How can a small protein hold a surface that mixes greasy side chains, charged groups and the polar backbone of a strand? Covering the greasy parts is usually favorable, but every polar group taken out of water needs a new partner. This site on the transcription factor Pcc1, from Bacillariophycidae, poses that problem to a two-helix minibinder of 63 residues.

The target sequence is MSNKDNDQATDAYPYACDVKIAFPTATTADIALKVMQVDEEIGNRVRKTLSIDAADPKCLNVAFEAIDAKSLRVSVSSFYDFLVVSLKCFQEFDEEGTTTGA

The binder starts as MSKETFEEMLKELLEAMNEVLDEIVEKVENDDDSEEDIEEIKKLLKEFNEKFTKIINAWLSEQ

This is the structural model for those sequences.
Amino acid sequence: MSNKDNDQATDAYPYACDVKIAFPTATTADIALKVMQVDEEIGNRVRKTLSIDAADPKCLNVAFEAIDAKSLRVSVSSFYDFLVVSLKCFQEFDEEGTTTGA
Amino acid sequence: MSKETFEEMLKELLEAMNEVLDEIVEKVENDDDSEEDIEEIKKLLKEFNEKFTKIINAWLSEQ
């Protein structure tokens, strides 16, 4: 029996939030999904789950789950920073008239 | 708008988000009543994300 000192109901990730980001096209949402999945969660402090919304293929759903508030804050900030960088790269590549084949 | 202008708007928005989140993290770490603080975090992130989404859609639509 794996015994913990925690005698209350425990959630492994008590700090949770989710965001939905709408893109102009489903193609852009799919590219963002694939690029952002490269940034896997670091250790076990945060679990980040990315998916395309089932009802709207232009929307990227991101669920953040963290063991503490600081980890949640860092993960959210990193996600948006990385997303901005990724969009800049996508614009630069698209300007050259080539879309990325993954 | 220029690419540089959208980046500045996003940077300022991210800085504002980080300031609010840092304040809430400090409250949670001091063992204050944190359940309502978690819900406030969710609400603020939703508001931030709405602004972020508008900016990136304007940015991407300029191309």
């Amino acid at each position: 029996m794996s015994n913990k000192d925690n005698d209350q109901a425990t959630d492994a990730y008590p700090y949770a939030c989710d965001v939905k980001i709408a893109f102009p096209t489903a193609t852009t949402a799919d590219i963002a999904l694939k690029v952002m999945q490269v940034d896997e969660e670091i250790g076990n402090r945060v679990r980040k789950t990315l998916s395309i919304d089932a009802a709207d293929p232009k929307c990227l759903n991101v669920a953040f789950e963290a063991i503490d508030a600081k980890s949640l804050r860092v993960s959210v900030s990193s996600f948006y920073d990385f997303l901005v960088v990724s969009l800049k790269c996508f614009q630069e590549f698209d300007e050259e008239g080539t879309t990325t084949g993954a | 708008m220029s690419k540089e202008t959208f980046e500045e708007m996003l940077k300022e928005l991210l800085e504002a988000m980080n300031e609010v989140l840092d304040e809430i993290v400090e409250k949670v770490e001091n063992d204050d009543d944190s359940e309502e603080d978690i819900e406030e975090i969710k609400k603020l992130l939703k508001e931030f994300n709405e602004k972020f989404t508008k900016i990136i859609n304007a940015w991407l639509s300029e191309q």

Every structure and outcome here comes from computation, not from an assay. Each variant is made from, and compared with, the best design so far, called the reference. Target residues are always marked as such, and all others belong to the binder.

## N49->L/F52->W/S61->F

In helix 2, N49 touches target V19 and hydrogen-bonds to target Y80 and the target K20 backbone. F52 rests on target Y80, L83 and V84, while S61 grazes target P24. Is N49->L/F52->W/S61->F beneficial, detrimental or neutral?

Strongly detrimental, by prediction, and no reliable bound arrangement emerges. Leucine cannot make asparagine's side-chain hydrogen bonds, and tryptophan may be too bulky, but the effects cannot be separated.

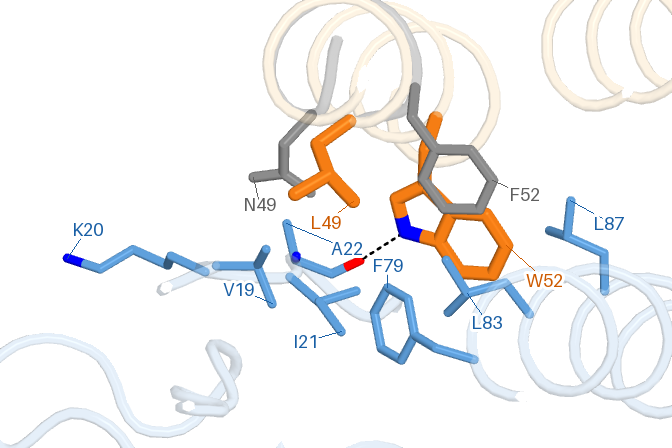
F52->W and N49->L near target V19, K20, L83 and L87, with old side chains gray, new ones orange and target residues blue. Dashes in these pictures mark polar contacts in a single prediction; the text goes by what most predictions agree on, which may be fewer bonds.

## L21->R/S34->N

L21 in helix 1 lies against target R73, and S34 in the connecting loop brushes target Y15. Would you rate L21->R/S34->N positive, negative or null for affinity?

Negative, most likely, with a large predicted loss. The binder can no longer be placed with confidence, perhaps because the new arginine brings a like charge up to target R73.

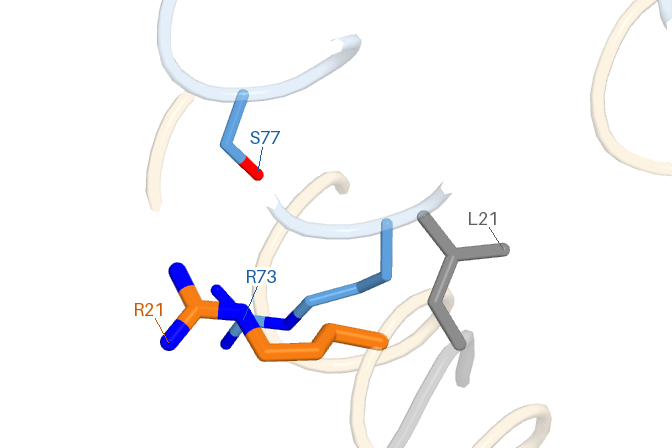
L21->R near target R73 and S77, with the variant laid onto the reference pose.

## N18->V/W59->Y

N18 in helix 1 touches target R73 and hydrogen-bonds to target S77. W59 in helix 2 covers target L87, K88 and Q91. Would N18->V/W59->Y tighten or loosen the grip?

Tighten it, the prediction says, and this variant becomes the reference. V18 only skims its old partners, and Y59 keeps target L87 and Q91. Meanwhile L14 gains target D81 and L60 gains target F23, so the smaller ring or the valine may let neighbors settle closer.

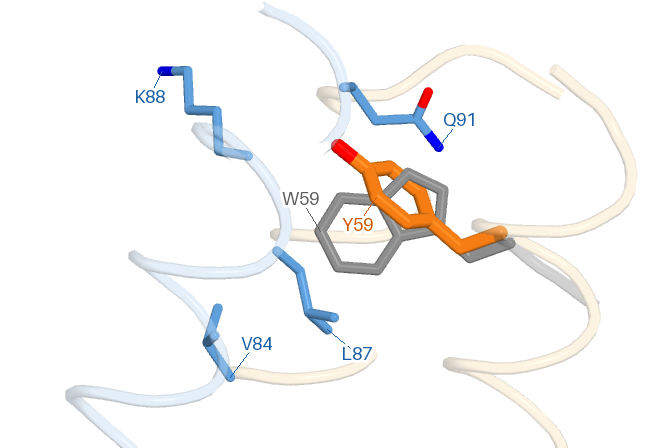
W59->Y among target V84, L87, K88 and Q91.

## V28->F/F48->L/L60->I

V28 in helix 1 meets target Y15 and A69. In helix 2, F48 meets target Y80, and L60 nestles among target F23, P24 and L87. Would V28->F/F48->L/L60->I strengthen the grip?

No, the predicted grip is much weaker, with no dependable pose. All three positions stay hydrophobic, which suggests that shape matters at one or more of them.

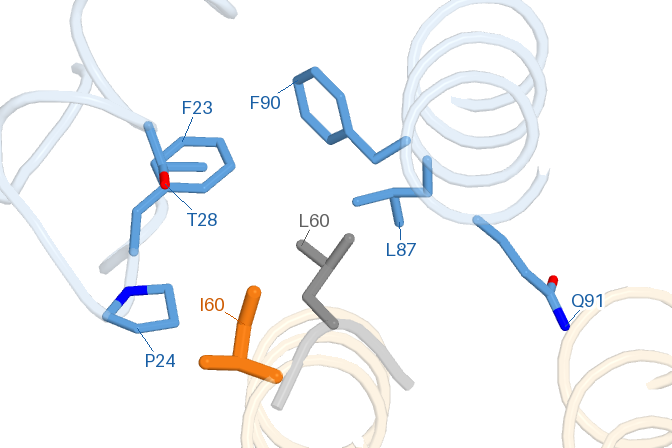
L60->I beside target F23, P24, L87 and F90.

## K42->I/T53->N

Along helix 2, K42 lightly touches target A16 and C17, and T53 sits on target A22. Does K42->I/T53->N bind less well than the reference?

Yes, less well, as modelled. I42 contacts target C17, and N53 hydrogen-bonds to the backbone of target K20 and A22. However, E7 loses its salt bridge to target K88 and V28 leaves target Y15, so local gains may cost fit elsewhere.

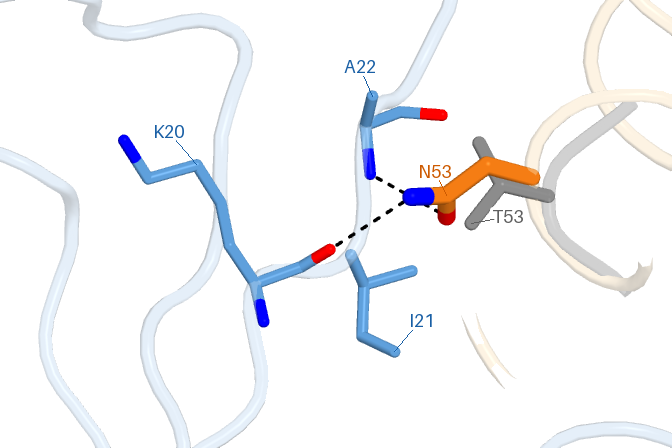
T53->N alongside target K20, I21 and A22.

## M17->H/N49->M/L60->M

M17 in helix 1 grazes target V76, N49 hydrogen-bonds to target K20 and Y80, and L60 contacts target F23, P24 and L87. Would you call M17->H/N49->M/L60->M beneficial, detrimental or neutral?

The prediction is severely detrimental, and the binder's placement is uncertain. Methionine, like leucine earlier, cannot replace N49's hydrogen bonds, which is a plausible cause, though either companion edit could contribute.

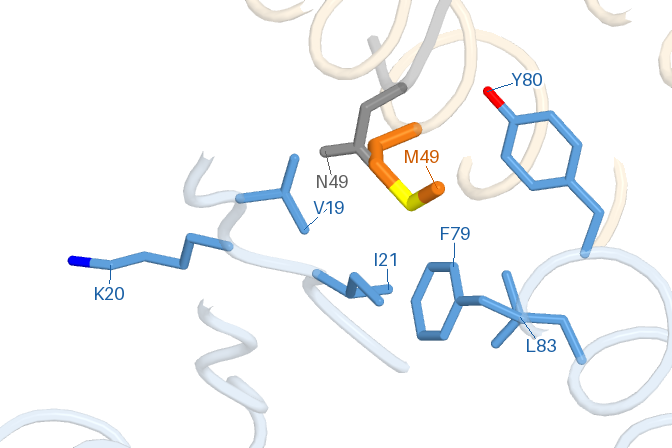
N49->M near target V19, K20, I21 and Y80.

## K3->S/L21->Q

K3, early in helix 1, just reaches target Q91, while L21 leans on target R73. Is K3->S/L21->Q positive, negative or null for affinity?

Most likely negative, by a wide computed margin, with no trustworthy complex. Since K3 touches so little, suspicion falls on position 21, where leucine may suit the hydrocarbon stem of target R73 better than glutamine or arginine does.

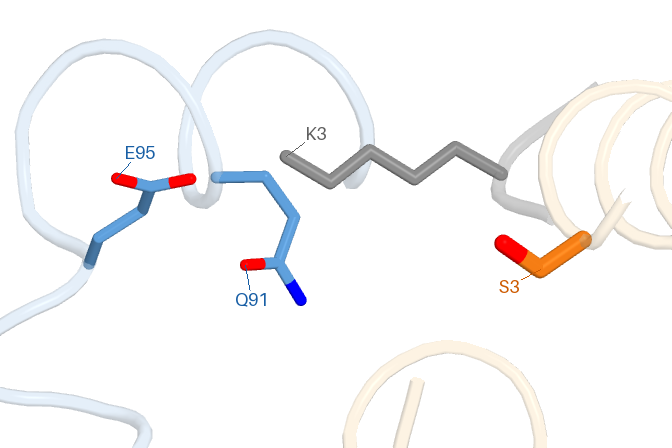
K3->S near target Q91 and E95, overlaid on the reference pose.

## E29->D/Q63->R

E29 in helix 1 forms a salt bridge with target K70, and the terminal Q63 touches target Q91. Would E29->D/Q63->R tighten or loosen the hold?

Loosen it, according to the prediction. The shorter D29 hardly reaches target K70. R63 pairs with target D94 and E95, but Y59 and L60 both lose target L87, and L60 also loses target F23. Exposed charge pairs may be poor compensation for that packing.

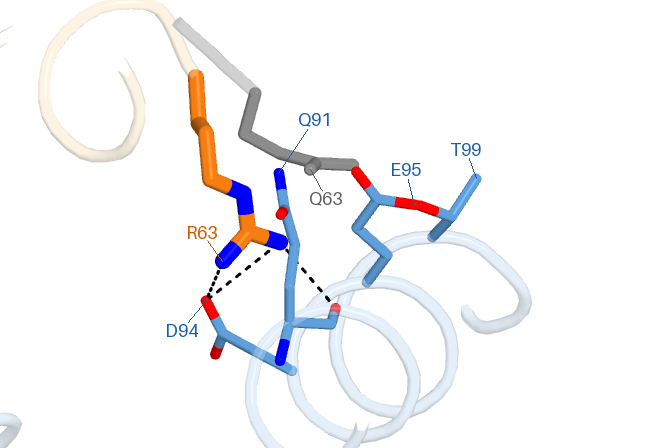
Q63->R with target Q91, D94 and E95.

## L45->M/F52->M

In helix 2, L45 spans target C17 and V76, and F52 lies across target Y80, L83 and V84. Would L45->M/F52->M strengthen binding?

No, predicted binding weakens sharply, and no convincing pose remains. A flexible methionine may be a poor substitute for the flat ring of F52, although this pair alone cannot assign the blame.

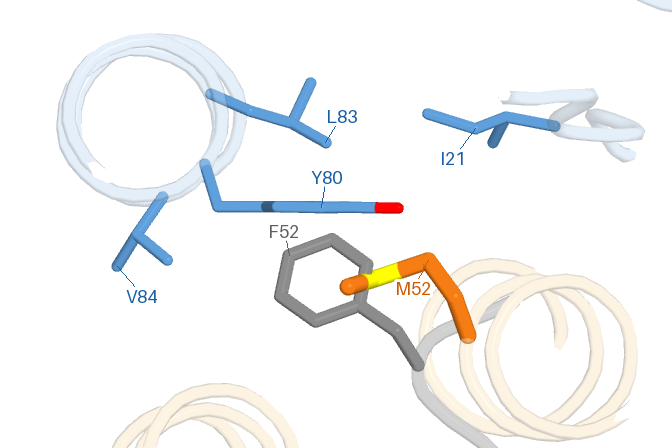
F52->M among target I21, Y80, L83 and V84.

## E29->L/I41->V/T53->S

E29 pairs with target K70, while in helix 2, I41 touches target L72 and T53 touches target A22. Does E29->L/I41->V/T53->S bind less well than the reference?

Yes, far less well in the prediction. S53 adds a hydrogen bond to the target A22 backbone, but L29 and V41 make no lasting contact. I38 also loses target Y15 and L45 loses target C17, suggesting that the binder's loop end loosens.

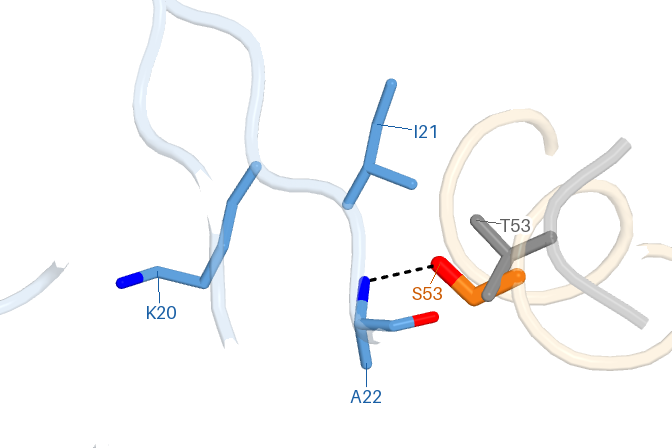
T53->S next to target K20, I21 and A22.

## L10->M/L45->M

L10 in helix 1 rests on target V84, and L45 on target C17 and V76. Which describes L10->M/L45->M: beneficial, detrimental or neutral?

About neutral, as computed, so the reference stays. Both methionines keep the old partners, and M45 adds target V19 and Y80, while N49 loses its hydrogen bond to target Y80. Gains and losses may cancel. Tolerance of M45 here points to F52->M as the likelier cause of the earlier drop.

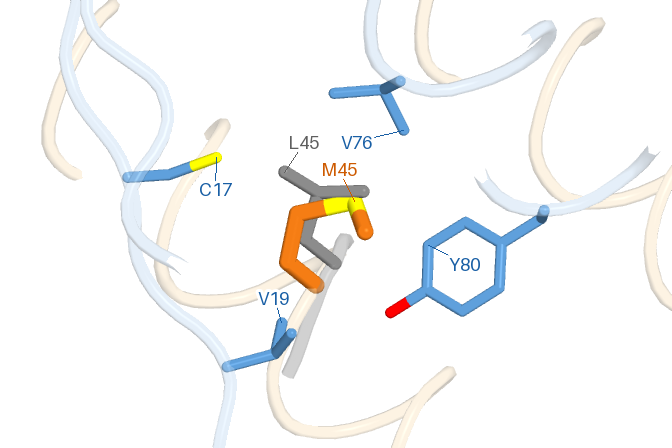
L45->M among target C17, V19, V76 and Y80.

## L14->Y/S34->N/L60->E

L14 in helix 1 contacts target Y80 and D81, S34 skims target Y15, and L60 sits among target F23, P24 and L87. Do you expect L14->Y/S34->N/L60->E to be positive, negative or null for affinity?

Negative, most likely: predicted binding falls steeply, leaving no credible pose. Burying glutamate's charge in a hydrophobic patch is probably costly, though the larger Y14 or the loop edit may also matter.

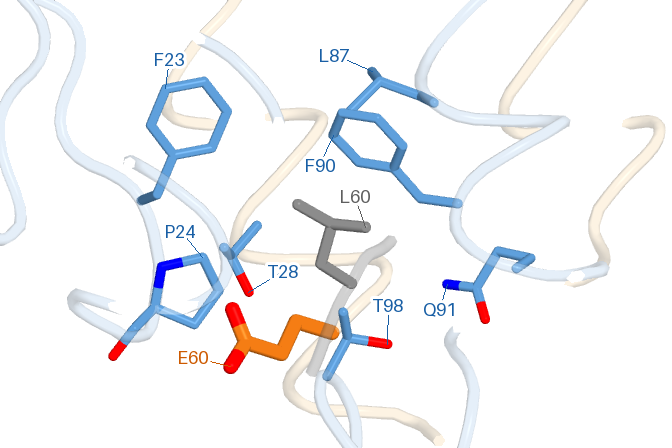
L60->E near target F23, P24, L87 and F90, superimposed on the reference pose.

## L10->E/D22->M/F52->L

L10 touches target V84, D22 in helix 1 forms a salt bridge with target R73, and F52 covers target Y80, L83 and V84. Would L10->E/D22->M/F52->L tighten or loosen the grip?

Loosen it greatly, by prediction, and the bound arrangement is unresolved. The variant puts charge at a greasy contact, removes a salt bridge and gives up an aromatic ring, any of which could be responsible.

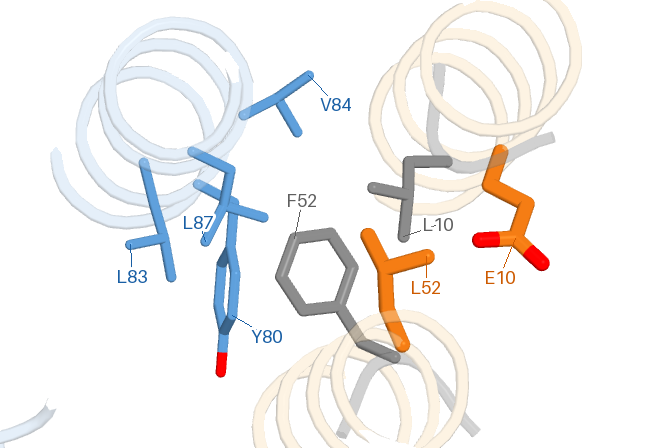
F52->L and L10->E near target Y80, L83, V84 and L87, laid onto the reference pose.

## D32->G/D37->L/I38->L

D32 in the loop and D37 in helix 2 have no stable target partner, while I38 touches target Y15. Would D32->G/D37->L/I38->L strengthen the grip?

Yes, it strengthens predicted binding, and all three edits enter the reference. G32 and L37 still lack steady contacts, and L38 keeps target Y15. That tyrosine loses V28 but gains I41 and a hydrogen bond from D33. Glycine's flexibility may help the loop rearrange, though no edit is tested alone.

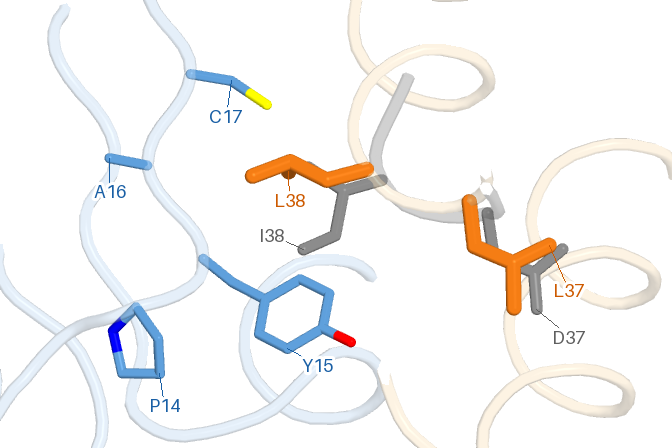
I38->L and D37->L near target P14, Y15, A16 and C17.

## F48->T/N57->Q

F48 touches target Y80. Further along helix 2, N57 hydrogen-bonds to the target A22 backbone and rests against target F23 and P24. Does F48->T/N57->Q bind less well than the reference?

Yes, it is predicted to bind less well. T48 has no steady partner, Q57 bonds to the backbone of target A22 and F23, and Y59 loses target L87. The longer amide may shift the helix, or threonine may support it poorly.

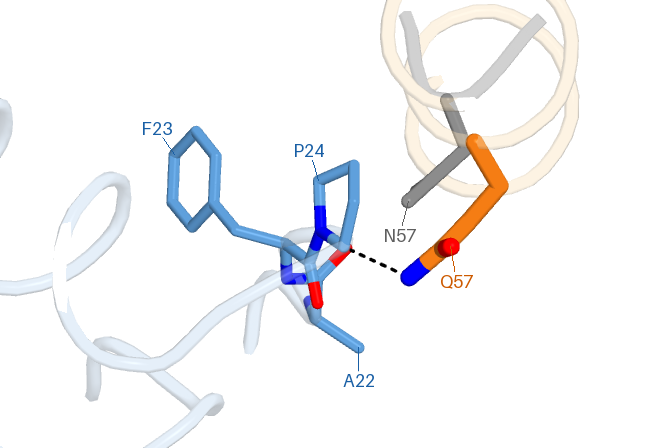
N57->Q beside target A22, F23 and P24.

## V25->I/N57->Q

V25 in helix 1 fits against target A69, K70 and R73, and N57 lies along target A22, F23 and P24. Is V25->I/N57->Q beneficial, detrimental or neutral?

Detrimental, in the modelled complex. I25 loses target K70, and I41 loses target L72. Q57 again adds a backbone hydrogen bond, this time keeping its packing. Two setbacks sharing glutamine hint that asparagine's length fits better, without proving it.

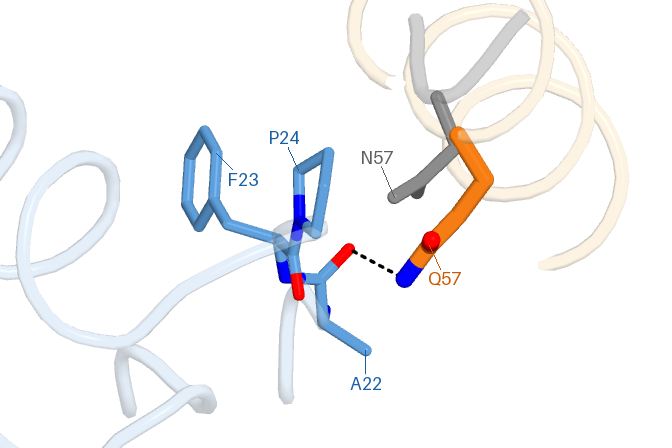
N57->Q in this variant, with target A22, F23 and P24.

## K11->A/E29->G

In helix 1 of the current reference, K11 lies on target V84, and E29 only brushes target K70. Would you rate K11->A/E29->G positive, negative or null for affinity?

Negative, most likely, going by the prediction. Neither small residue holds the target, V28 loses target A69, and D33 loses target Y15, although L37 now reaches it. Glycine may fray the helix end and disturb the loop, or the lysine's contact may be missed.

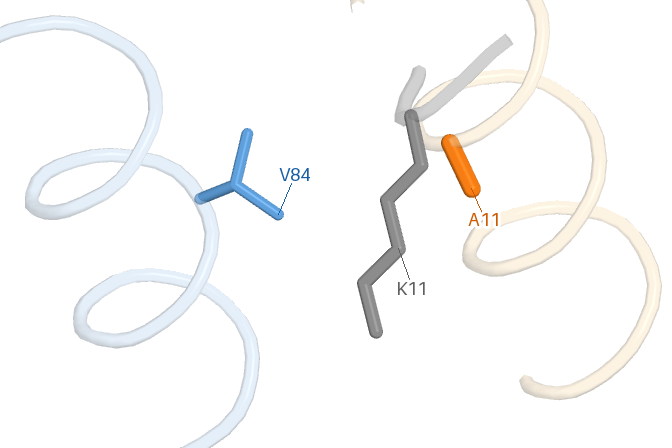
K11->A opposite target V84.

## K42->R/F48->Y

K42 makes glancing contact with target A16 and C17, and F48 rests on target Y80. Would K42->R/F48->Y tighten or loosen the grip?

Tighten it, as computed, and both edits are kept. R42 hydrogen-bonds to the target A16 backbone. Y48 has no steady target contact, but M17 now presses on target V76 and Y80. Arginine's reach to the strand plausibly helps, while direct contacts do not explain any contribution from tyrosine.

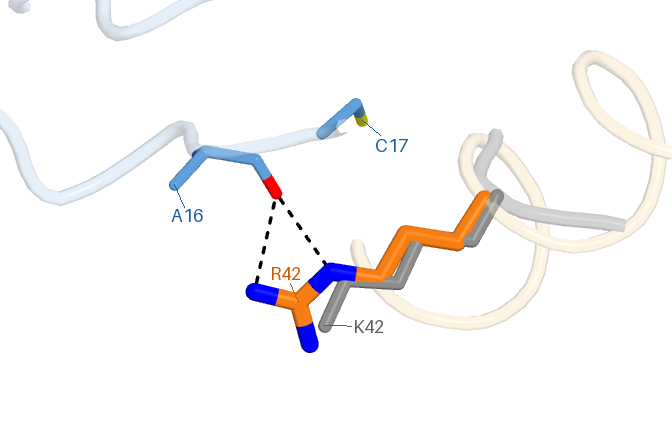
K42->R alongside target A16 and C17.

## What Pcc1 asks of a binder

The last variant is the best overall, carrying N18->V/D32->G/D37->L/I38->L/K42->R/F48->Y/W59->Y. It is predicted to bind far better than the starting design, with a confidently modelled interface.

Its sequence is MSKETFEEMLKELLEAMVEVLDEIVEKVENDGDSEELLEEIRKLLKEYNEKFTKIINAYLSEQ

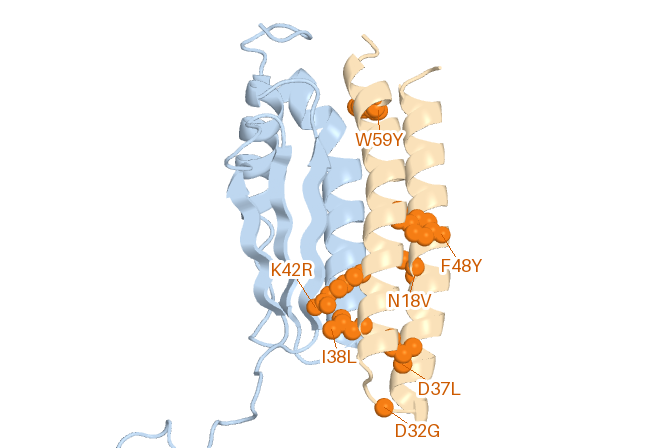
The whole final complex, with the target pale blue, the binder pale orange and side chains that differ from the start as orange spheres.

The predictions favor a hydrophobic face against the target's helices: L10 on target V84, L21 on target R73, leucine or methionine at 45 on target V76, F52 on target Y80, and I56, Y59 and L60 around target L87. They also favor an aromatic ring at 48, even without direct contact.

Along the target's strand, they favor polar side chains of suitable length, with R42, N49 and N57 bonding to the backbone of target A16, K20 and A22, respectively. At the rim, acidic E7, D22 and E29 pair with target K88, R73 and K70, while D33, L38 and I41 gather around target Y15.

Because the edits come in groups, the cautions are inferences. The predictions disfavor polar or charged replacements for L21, acids at 10 or 60, hydrophobic replacements for N49, reshaping F52 or L60, and giving up E29. An added hydrogen bond or salt bridge is no guarantee of better predicted binding, so judge each one together with the packing that changes around it.